Editing a nanobody against a DUF7734 domain-containing protein

The target was a DUF7734 domain-containing protein from Cyanophyceae, possibly a single domain of it: MTNLPSLAARLENYTLKYPQEILLVHTLIDGEEDMVLVFKGFSSSLIRPTAYDPEVPVLPETAVVTSIDQLKSPYQPQSPQYIAQNISLESFIAKITALGL

Starting nanobody, numbered sequentially along the chain: QVQLVESGGGLVQAGGSLRLSCAASGFTDSIIASWWYRQAPGKEREWVAAIVRLNDRAWYADSVKGRFTISRDNAKNTVYLQMNSLKPEDTAVYYCNVLVYSDDDPNGHYWGQGTQVTVSA

Here is the predicted structure of the unmutated complex.
């Protein structure tokens, strides 16, 4: 057993350490697509209804992350400022692990 | 803040069509995603459709796929729900919901008051 936080918590912690960055997490939950925006320690689903139930995690442990995009804060939907796109989960986890996250 | 007003509801016969509108006012440049929900009497509110401002991709609940289309008009700050081939099961109050981006509060959801859709057999 490790003391590593959940994936969701690790991504949120990344955006707390680097508040100039936003993560856009592409995921499948039970075969259904979702996009989760992670910013300054918060996560918000852009597709999947979280329906005002605070006990249901926005990025559940059952999610299969298909890719992560990094963007610059502030979010600019008309002109998104990508740092990197289509990062594999493995690559991003390696990066944050090396950062002590 | 953002204010949302839904319109376009009404009474329609099964097989008919309606177009719902959700007009946003206030700090609308900060809206990053929009949803339609509905709630039938005695039932929990259910999600109907979503549209993401970043890429205008849209998603639908299985019960409405192929019949409903969500879209946006950025110039009018308005989100639409085109509802075709309506069924009595679609009878509900329809609500618009948006997520507003803020550097200090990225979880800012705003809701409209709802518009009634009634589909008669």
């Amino acid at each position: 057993m490790t003391n590593l936080p959940s994936l969701a918590a690790r991504l949120e912690n990344y955006t707390l350490k680097y508040p100039q960055e936003i993560l856009l997490v592409h995921t499948l939950i039970d075969g259904e697509e979702d996009m989760v925006l992670v910013f300054k320690g918060f996560s918000s689903s852009l597709i999947r209804p979280t329906a005002y139930d605070p006990e249901v995690p926005v990025l559940p442990e059952t999610a299969v992350v298909t890719s992560i995009d990094q963007l610059k804060s502030p979010y600019q939907p008309q002109s998104p400022q990508y740092i990197a796109q289509n990062i594999s989960l493995e690559s991003f986890i390696a990066k944050i692990t090396a950062l002590g996250l | 803040q953002v204010q949302l007003v839904e319109s376009g509801g009404g009474l329609v016969q099964a097989g008919g069509s309606l177009r719902l509108s959700c007009a946003a006012s206030g700090f609308t440049d900060s809206i990053i995603a929009s949803w339609w929900y509905r709630q039938a009497p005695g039932k929990e509110r259910e999600w109907v459709a979503a549209i993401v401002r970043l890429n205008d991709r849209a998603w639908y609940a299985d019960s409405v796929k192929g019949r409903f289309t969500i879209s946006r008009d950025n110039a009018k700050n308005t989100v639409y729900l085109q509802m075709n081939s309506l069924k009595p099961e679609d009878t509900a109050v329809y609500y618009c919901n948006v997520l507003v981006y803020s550097d200090d509060d990225p979880n800012g959801h705003y809701w409209g008051q709802g518009t009634q859709v009634t589909v008669s057999a």

All structures and outcomes here were computed, and none was confirmed by experiment.

Design 1. Arg57→Phe replaced a CDR2 residue of the binder that formed a salt bridge with the target's Glu33. Predicted affinity was lower, and the starting nanobody remained the baseline. The variant could not be placed reliably on the target, so its contacts were unknown. A phenyl ring cannot pair with a carboxylate, and losing that charge pairing was the likely cost.

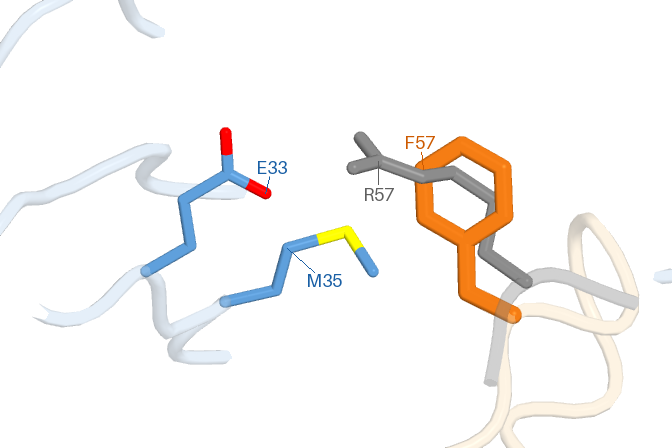
Arg57→Phe beside the target's Glu33 and Met35, with the old side chain in gray, the new one in orange and target residues in blue. In every panel, a dashed line is a polar contact in that particular model; a bond that most other predictions lack is treated as absent in the text.

Design 2. Asp103→Tyr changed a CDR3 residue whose backbone hydrogen-bonded to the target's Lys40. The modelled interaction was essentially unchanged, and the edit was not kept. Tyrosine preserved the backbone bond and lay against the target's Phe39 and Ser73. The added surface may have merely offset the loss of a negative charge near the lysine.

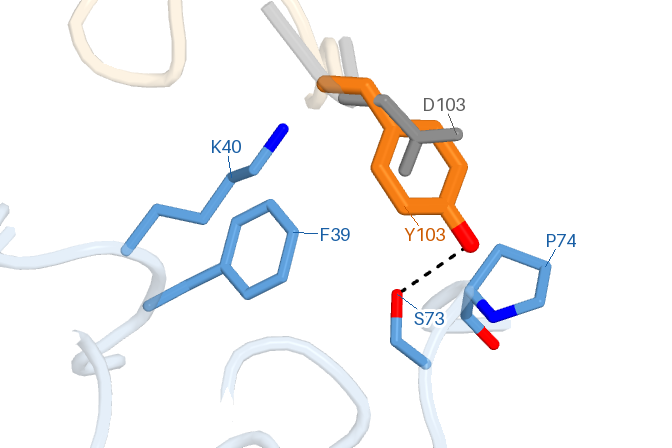
Asp103→Tyr with the target's Phe39, Lys40, Ser73 and Pro74.

Design 3. Leu54→Tyr altered a CDR2 side chain that rested against Pro80 in a target loop. The design came out behind in the prediction, so leucine stayed. No dependable binding arrangement emerged. The longer, rigid ring and its hydroxyl may have fitted poorly where a branched aliphatic group had been.

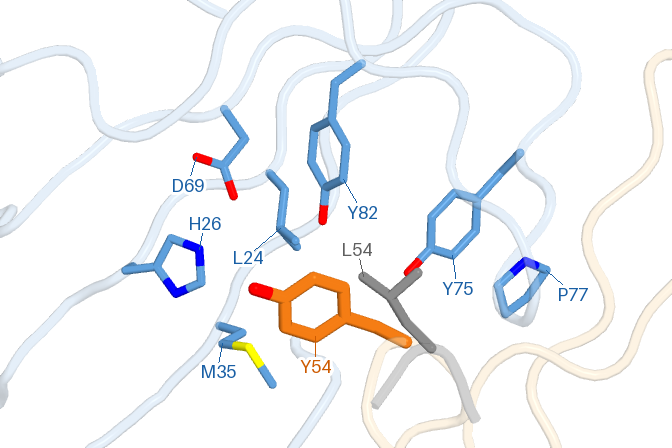
Leu54→Tyr among target residues including Leu24, Met35, Tyr75, Pro77 and Tyr82.

Design 4. Tyr101→Gly removed a CDR3 ring that touched the target's Phe39, Pro74 and Tyr75 and hydrogen-bonded to its Ser73. Predicted affinity held about level, and the baseline stood. Glycine only grazed Phe39, and the binder's Trp35 lost its hydrogen bond to the backbone of target Ile47. However, the binder's Asp103 picked up a bond to Ser73 and its Pro106 reached Lys40, suggesting that CDR3 could adjust enough to compensate.

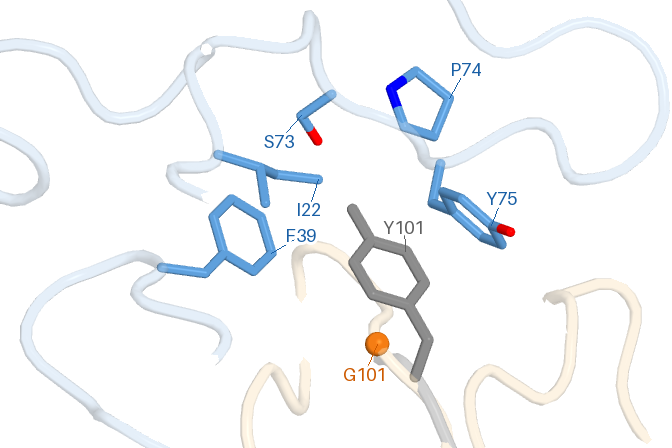
Tyr101→Gly with the target's Ile22, Phe39, Ser73, Pro74 and Tyr75.

Design 5. Arg53→Ser shortened a CDR2 residue that lay against the target's Pro77. The modelled interaction got stronger, and this design became the baseline. Serine itself made little contact with Pro77, but the binder's Ser30 now met that proline, Ile32 reached the target's Leu37, and framework Asn74 touched the target's Gln78. Removing the long arginine probably let neighboring parts of the binder settle closer.

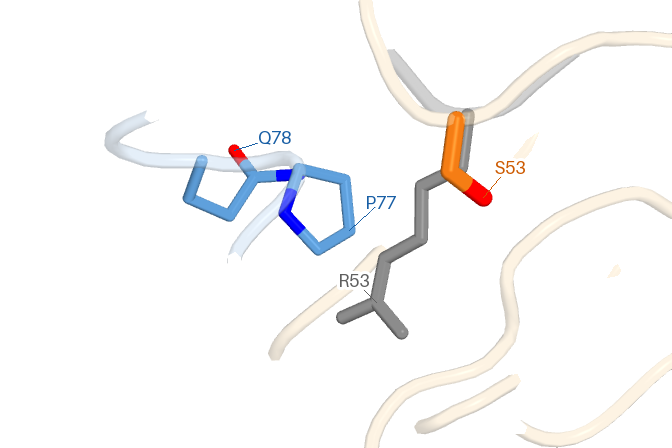
Arg53→Ser near the target's Pro77 and Gln78.

Design 6. Trp35→Ile changed a CDR1 residue that pressed against the target's Leu46 and hydrogen-bonded to the backbone of its Ile47. The calculation strongly disfavored the edit, and it was dropped. The complex had no trustworthy geometry. Isoleucine is hydrophobic, but it has neither the broad face of the indole nor its NH donor, and either loss could have mattered.

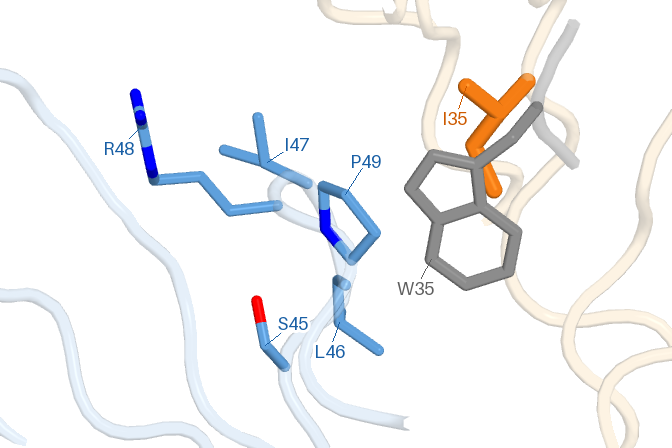
Trp35→Ile beside the target segment from Ser45 to Pro49.

Design 7. Trp35→Gln put an amide in place of the same indole, the partner of the target's Leu46 and Ile47. Predicted affinity was far lower, and tryptophan was retained. Again the binder's placement was uncertain. Glutamine can donate a hydrogen bond, so a donor alone seemed insufficient. Together with the isoleucine result, this pointed to the size and shape of the ring.

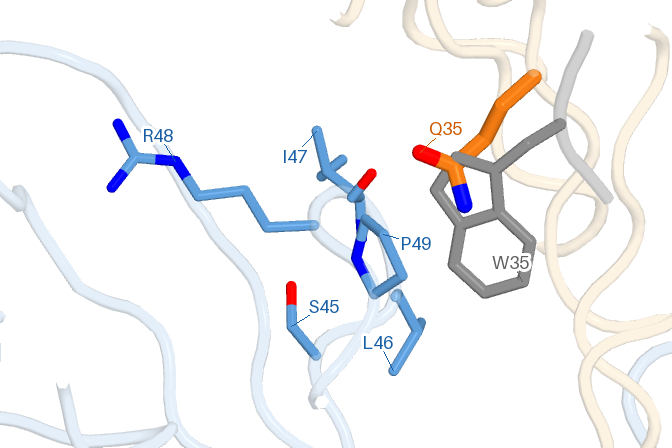
Trp35→Gln with the target's Ser45, Leu46, Ile47, Arg48 and Pro49.

Design 8. Leu54→Phe replaced the CDR2 leucine, which in the current baseline touched the target's Tyr75 and Pro80. The modelled interaction got weaker, and the baseline was unchanged. The ring kept Tyr75 and reached the target's Leu24 and Leu46, but left Pro80. With no hydroxyl involved this time, aromatic bulk looked like the difficulty shared with tyrosine, and the new hydrophobic contacts apparently did not make up for it.

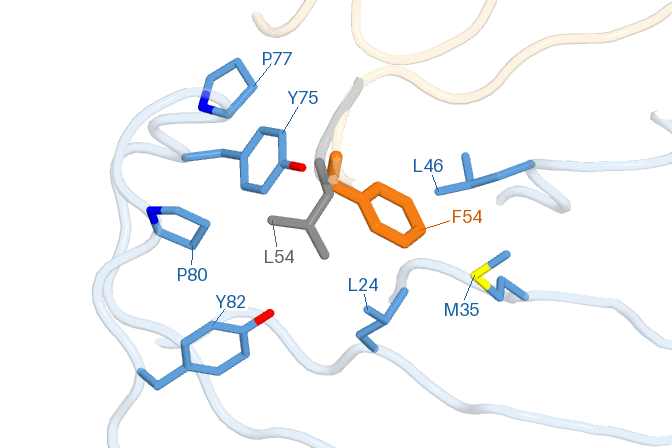
Leu54→Phe among target residues including Leu24, Leu46, Tyr75 and Pro80.

Design 9. Asp103→Glu lengthened the acidic CDR3 residue whose backbone bonded to the target's Lys40. This design came out ahead in the prediction and became the baseline, carrying Ser53 with it. Glutamate kept the backbone bond and added a salt bridge to Lys40, a hydrogen bond to target Ser73 and contact with target Phe39, although the binder's Leu54 slipped off Tyr75. The extra methylene probably brought the carboxylate within reach of its partners.

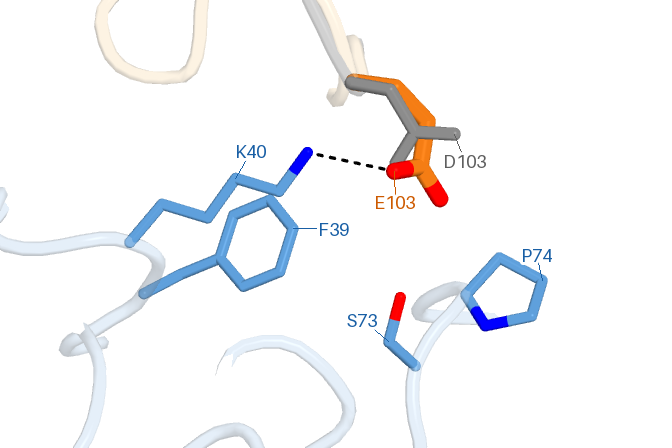
Asp103→Glu with the target's Phe39, Lys40, Ser73 and Pro74.

Design 10. Trp35→Ile was made again, now alongside Glu103, removing the indole that met the target's Leu46 and the Ile47 backbone. The design fell far behind in the prediction and was discarded. As before, no reliable complex was obtained. The added CDR3 contacts apparently could not stand in for this tryptophan.

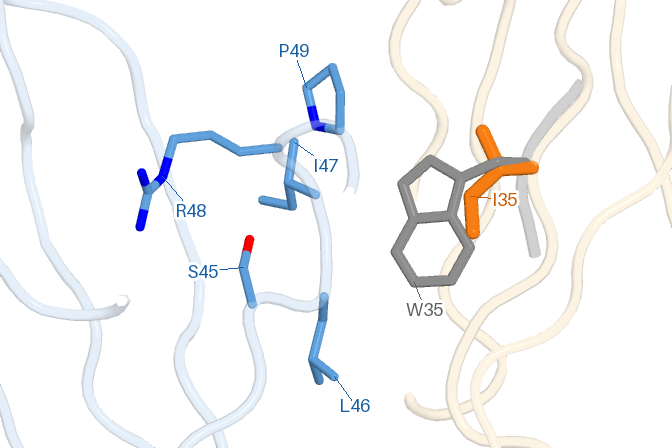
Trp35→Ile laid onto the earlier design's pose, beside target residues Ser45 to Pro49.

Design 11. Ala33→Trp enlarged a CDR1 residue whose methyl group touched the target's Leu46. Predicted affinity dropped sharply, so alanine stayed. The model settled on no convincing arrangement. Since even a methyl group already reached the target here, an indole probably had no room without pushing the surfaces apart.

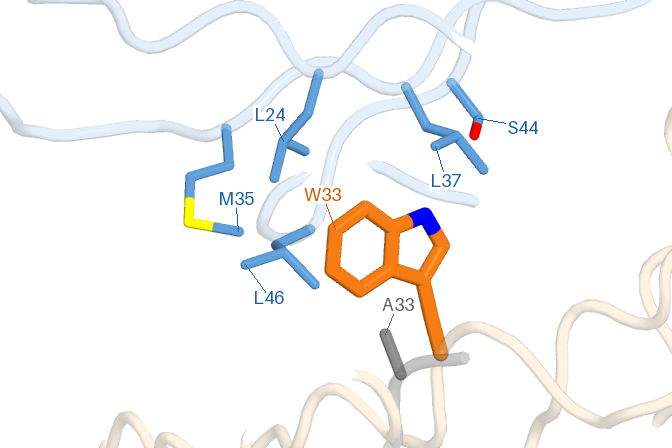
Ala33→Trp with the target's Leu24, Met35, Leu37, Ser44 and Leu46.

Design 12. Glu103→Gln neutralized the CDR3 side chain that paired with the target's Lys40, bonded to Ser73 and touched Phe39. The edit was disfavored by the calculation, and glutamate was kept. Only the backbone bond to Lys40 survived. Glutamine is nearly the same size as glutamate, and aspartate has the same charge, so the advantage of glutamate seemed to require both reach and charge.

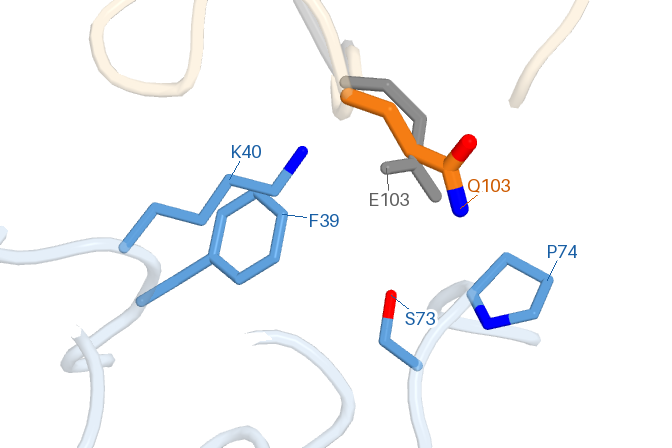
Glu103→Gln with the target's Phe39, Lys40, Ser73 and Pro74.

Design 13. Ala58→Gly removed a methyl group from a CDR2 position with no persistent target contact. Predicted affinity was higher, and the edit joined Ser53 and Glu103 in the baseline. Glycine made no lasting contact either, so the contacts did not explain the gain. Extra backbone freedom between the binder's Arg57 and Trp59 was one untested possibility.

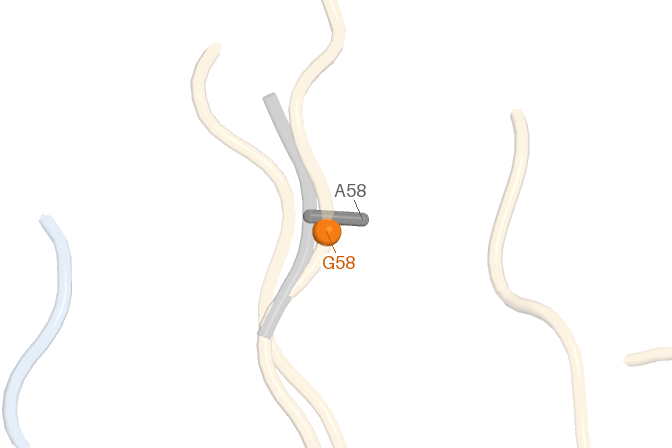
Ala58→Gly, with no target residue close enough to be drawn.

Design 14. Asn55→Asp introduced a negative charge at another CDR2 position that did not consistently touch the target. The calculation favored it, and it was carried forward in the new baseline. Asp55 lay against the target's Met35. The binder's Ser30 hydrogen-bonded to the backbone of target Tyr75, and Ser53 also bonded to that tyrosine. Binder Ile32 traded Pro77 for Leu37, while Glu103 lost its salt bridge to Lys40. Aspartate had no evident charge partner on the target, so the benefit may have come from a reseating of CDR1 and CDR2.

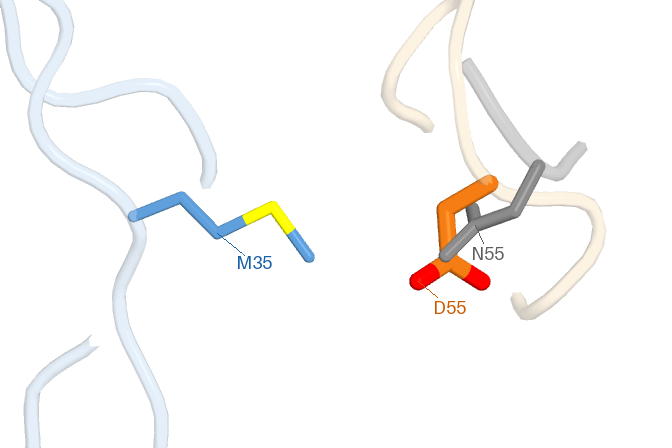
Asn55→Asp next to the target's Met35.

Design 15. Leu54→Glu placed a carboxylate where the CDR2 leucine now nestled against the target's Tyr75, Pro77 and Pro80. The modelled interaction got much weaker, and the edit was rejected. Glutamate still touched both prolines and hydrogen-bonded to the target's Tyr75 and Tyr82. The binder's Ser53 gained a backbone bond to Gln78, and the Glu103 salt bridge returned. However, Ser30 and Ser53 lost their bonds to Tyr75, and Asp55 left Met35. Holding a charge in this largely nonpolar site probably cost more than the new bonds repaid.

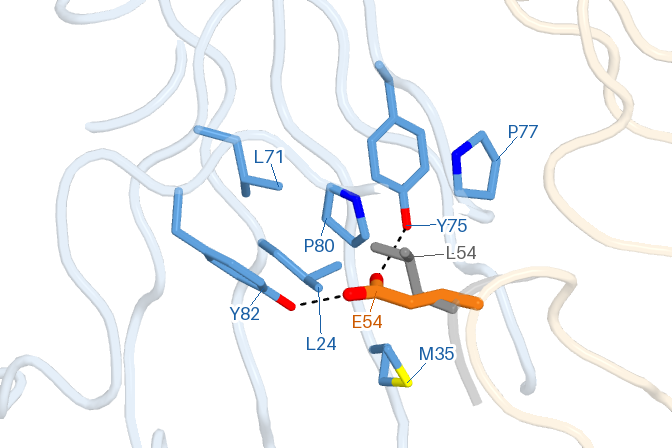
Leu54→Glu among target residues including Tyr75, Pro77, Pro80 and Tyr82.

Design 16. Tyr101→Arg exchanged the CDR3 ring lying against the target's Phe39, Pro74 and Tyr75 for a long cation. Predicted affinity was much lower, and tyrosine remained. Arginine touched only Phe39, and the binder's Glu103 lost its backbone bond to target Lys40. Glycine had been tolerated in an earlier baseline, so the missing ring was unlikely to be the whole cause. More plausibly, a bulky positive group suited neither the hydrophobic patch nor the nearby lysine.

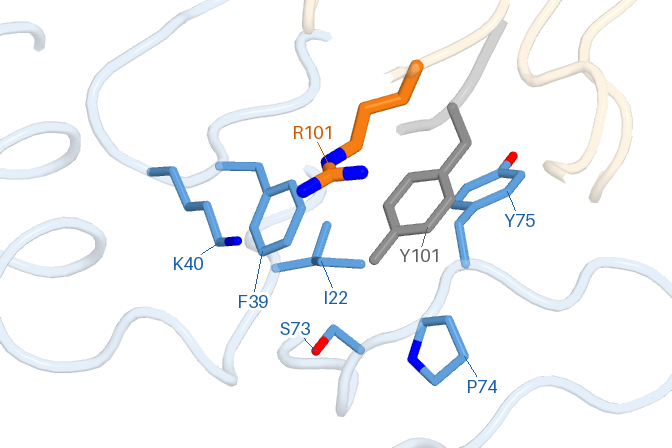
Tyr101→Arg with target residues including Phe39, Lys40, Pro74 and Tyr75.

Design 17. Trp59→Leu shrank a CDR2 side chain that spanned the target's Glu33, Met35 and Ile47. The design came out well behind in the prediction and was set aside. Leucine reached only Ile47. Some new contacts appeared elsewhere, including binder Trp35 with target Pro49, but Ser30 and framework Tyr37 lost their hydrogen bonds to the target backbone at Tyr75 and Thr50, respectively. The broad indole had probably steadied the binder by bridging the target's strand and loop.

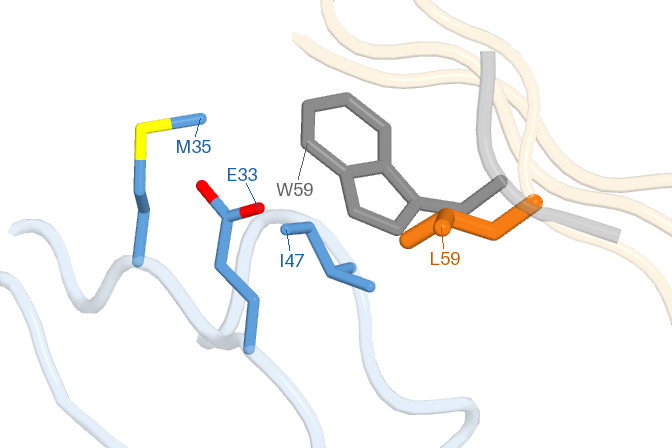
Trp59→Leu with the target's Glu33, Met35 and Ile47.

Design 18. Ile31→Pro changed a CDR1 residue that only brushed the target's Tyr75 and Pro77. The edit was heavily disfavored by the calculation and was not adopted. Proline kept a faint contact with Pro77. The binder's Ser30 lost its bond to the Tyr75 backbone and Val52 left Met35, although Tyr101 bonded to Ser73 and Glu103 regained its salt bridge. Proline restricts the backbone and lacks an amide hydrogen, so it may have distorted the loop that positioned Ser30.

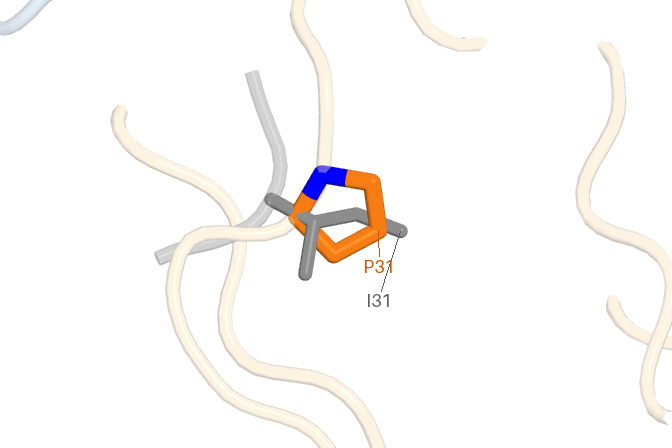
Ile31→Pro, with no target residue near enough to be shown.

The best design overall was design 14, which carried Arg53→Ser/Asn55→Asp/Ala58→Gly/Asp103→Glu. Its predicted affinity was far higher than that of the starting nanobody, and its interface was modelled with confidence.

Final sequence: QVQLVESGGGLVQAGGSLRLSCAASGFTDSIIASWWYRQAPGKEREWVAAIVSLDDRGWYADSVKGRFTISRDNAKNTVYLQMNSLKPEDTAVYYCNVLVYSEDDPNGHYWGQGTQVTVSA

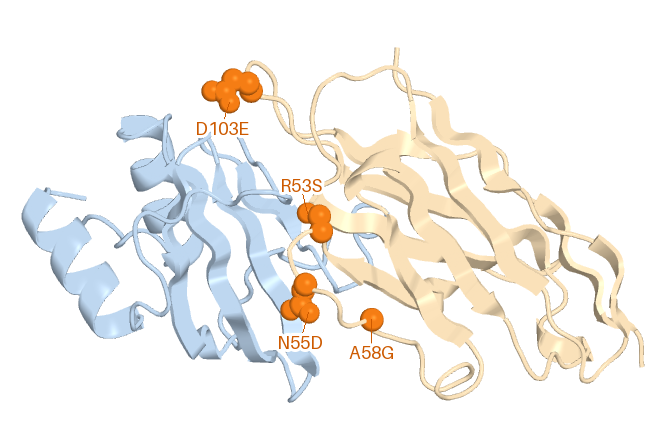
The whole final complex, with the target in pale blue, the binder in pale orange and the side chains that differ from the start as orange spheres.

Against this target, the predictions favored a closely fitted hydrophobic center around its Met35, Leu46 and Ile47. On the binder, that meant large indoles at Trp35 and Trp59 and a small side chain at Ala33. Ile32 and Val52 also lined this surface, and framework Tyr37 and Trp47 met the target's Pro49, though these were never varied.

At the target loop from Tyr75 to Pro80, the calculation preferred a medium aliphatic residue, Leu54, beside a small polar one, Ser53, with Ser30 bonding to the target backbone. Asp55 and Gly58 helped, probably indirectly. Toward the edges it favored Arg57 opposite the target's Glu33, and the long acidic Glu103 near its Lys40 and Ser73. The final model kept the hydrogen bonds of Glu103 without the salt bridge, so that bridge did not appear essential.

The predictions argued against replacing binder Trp35 or Trp59 with smaller residues, adding bulk at position 33, putting an aromatic ring or an acid at 54, and losing the charge at 57 or lacking it at 103. They also disfavored proline at 31 and arginine at 101, even though glycine was tolerated at 101. Extra contacts alone were a poor guide, since several variants gained them and still came out level or behind in the prediction.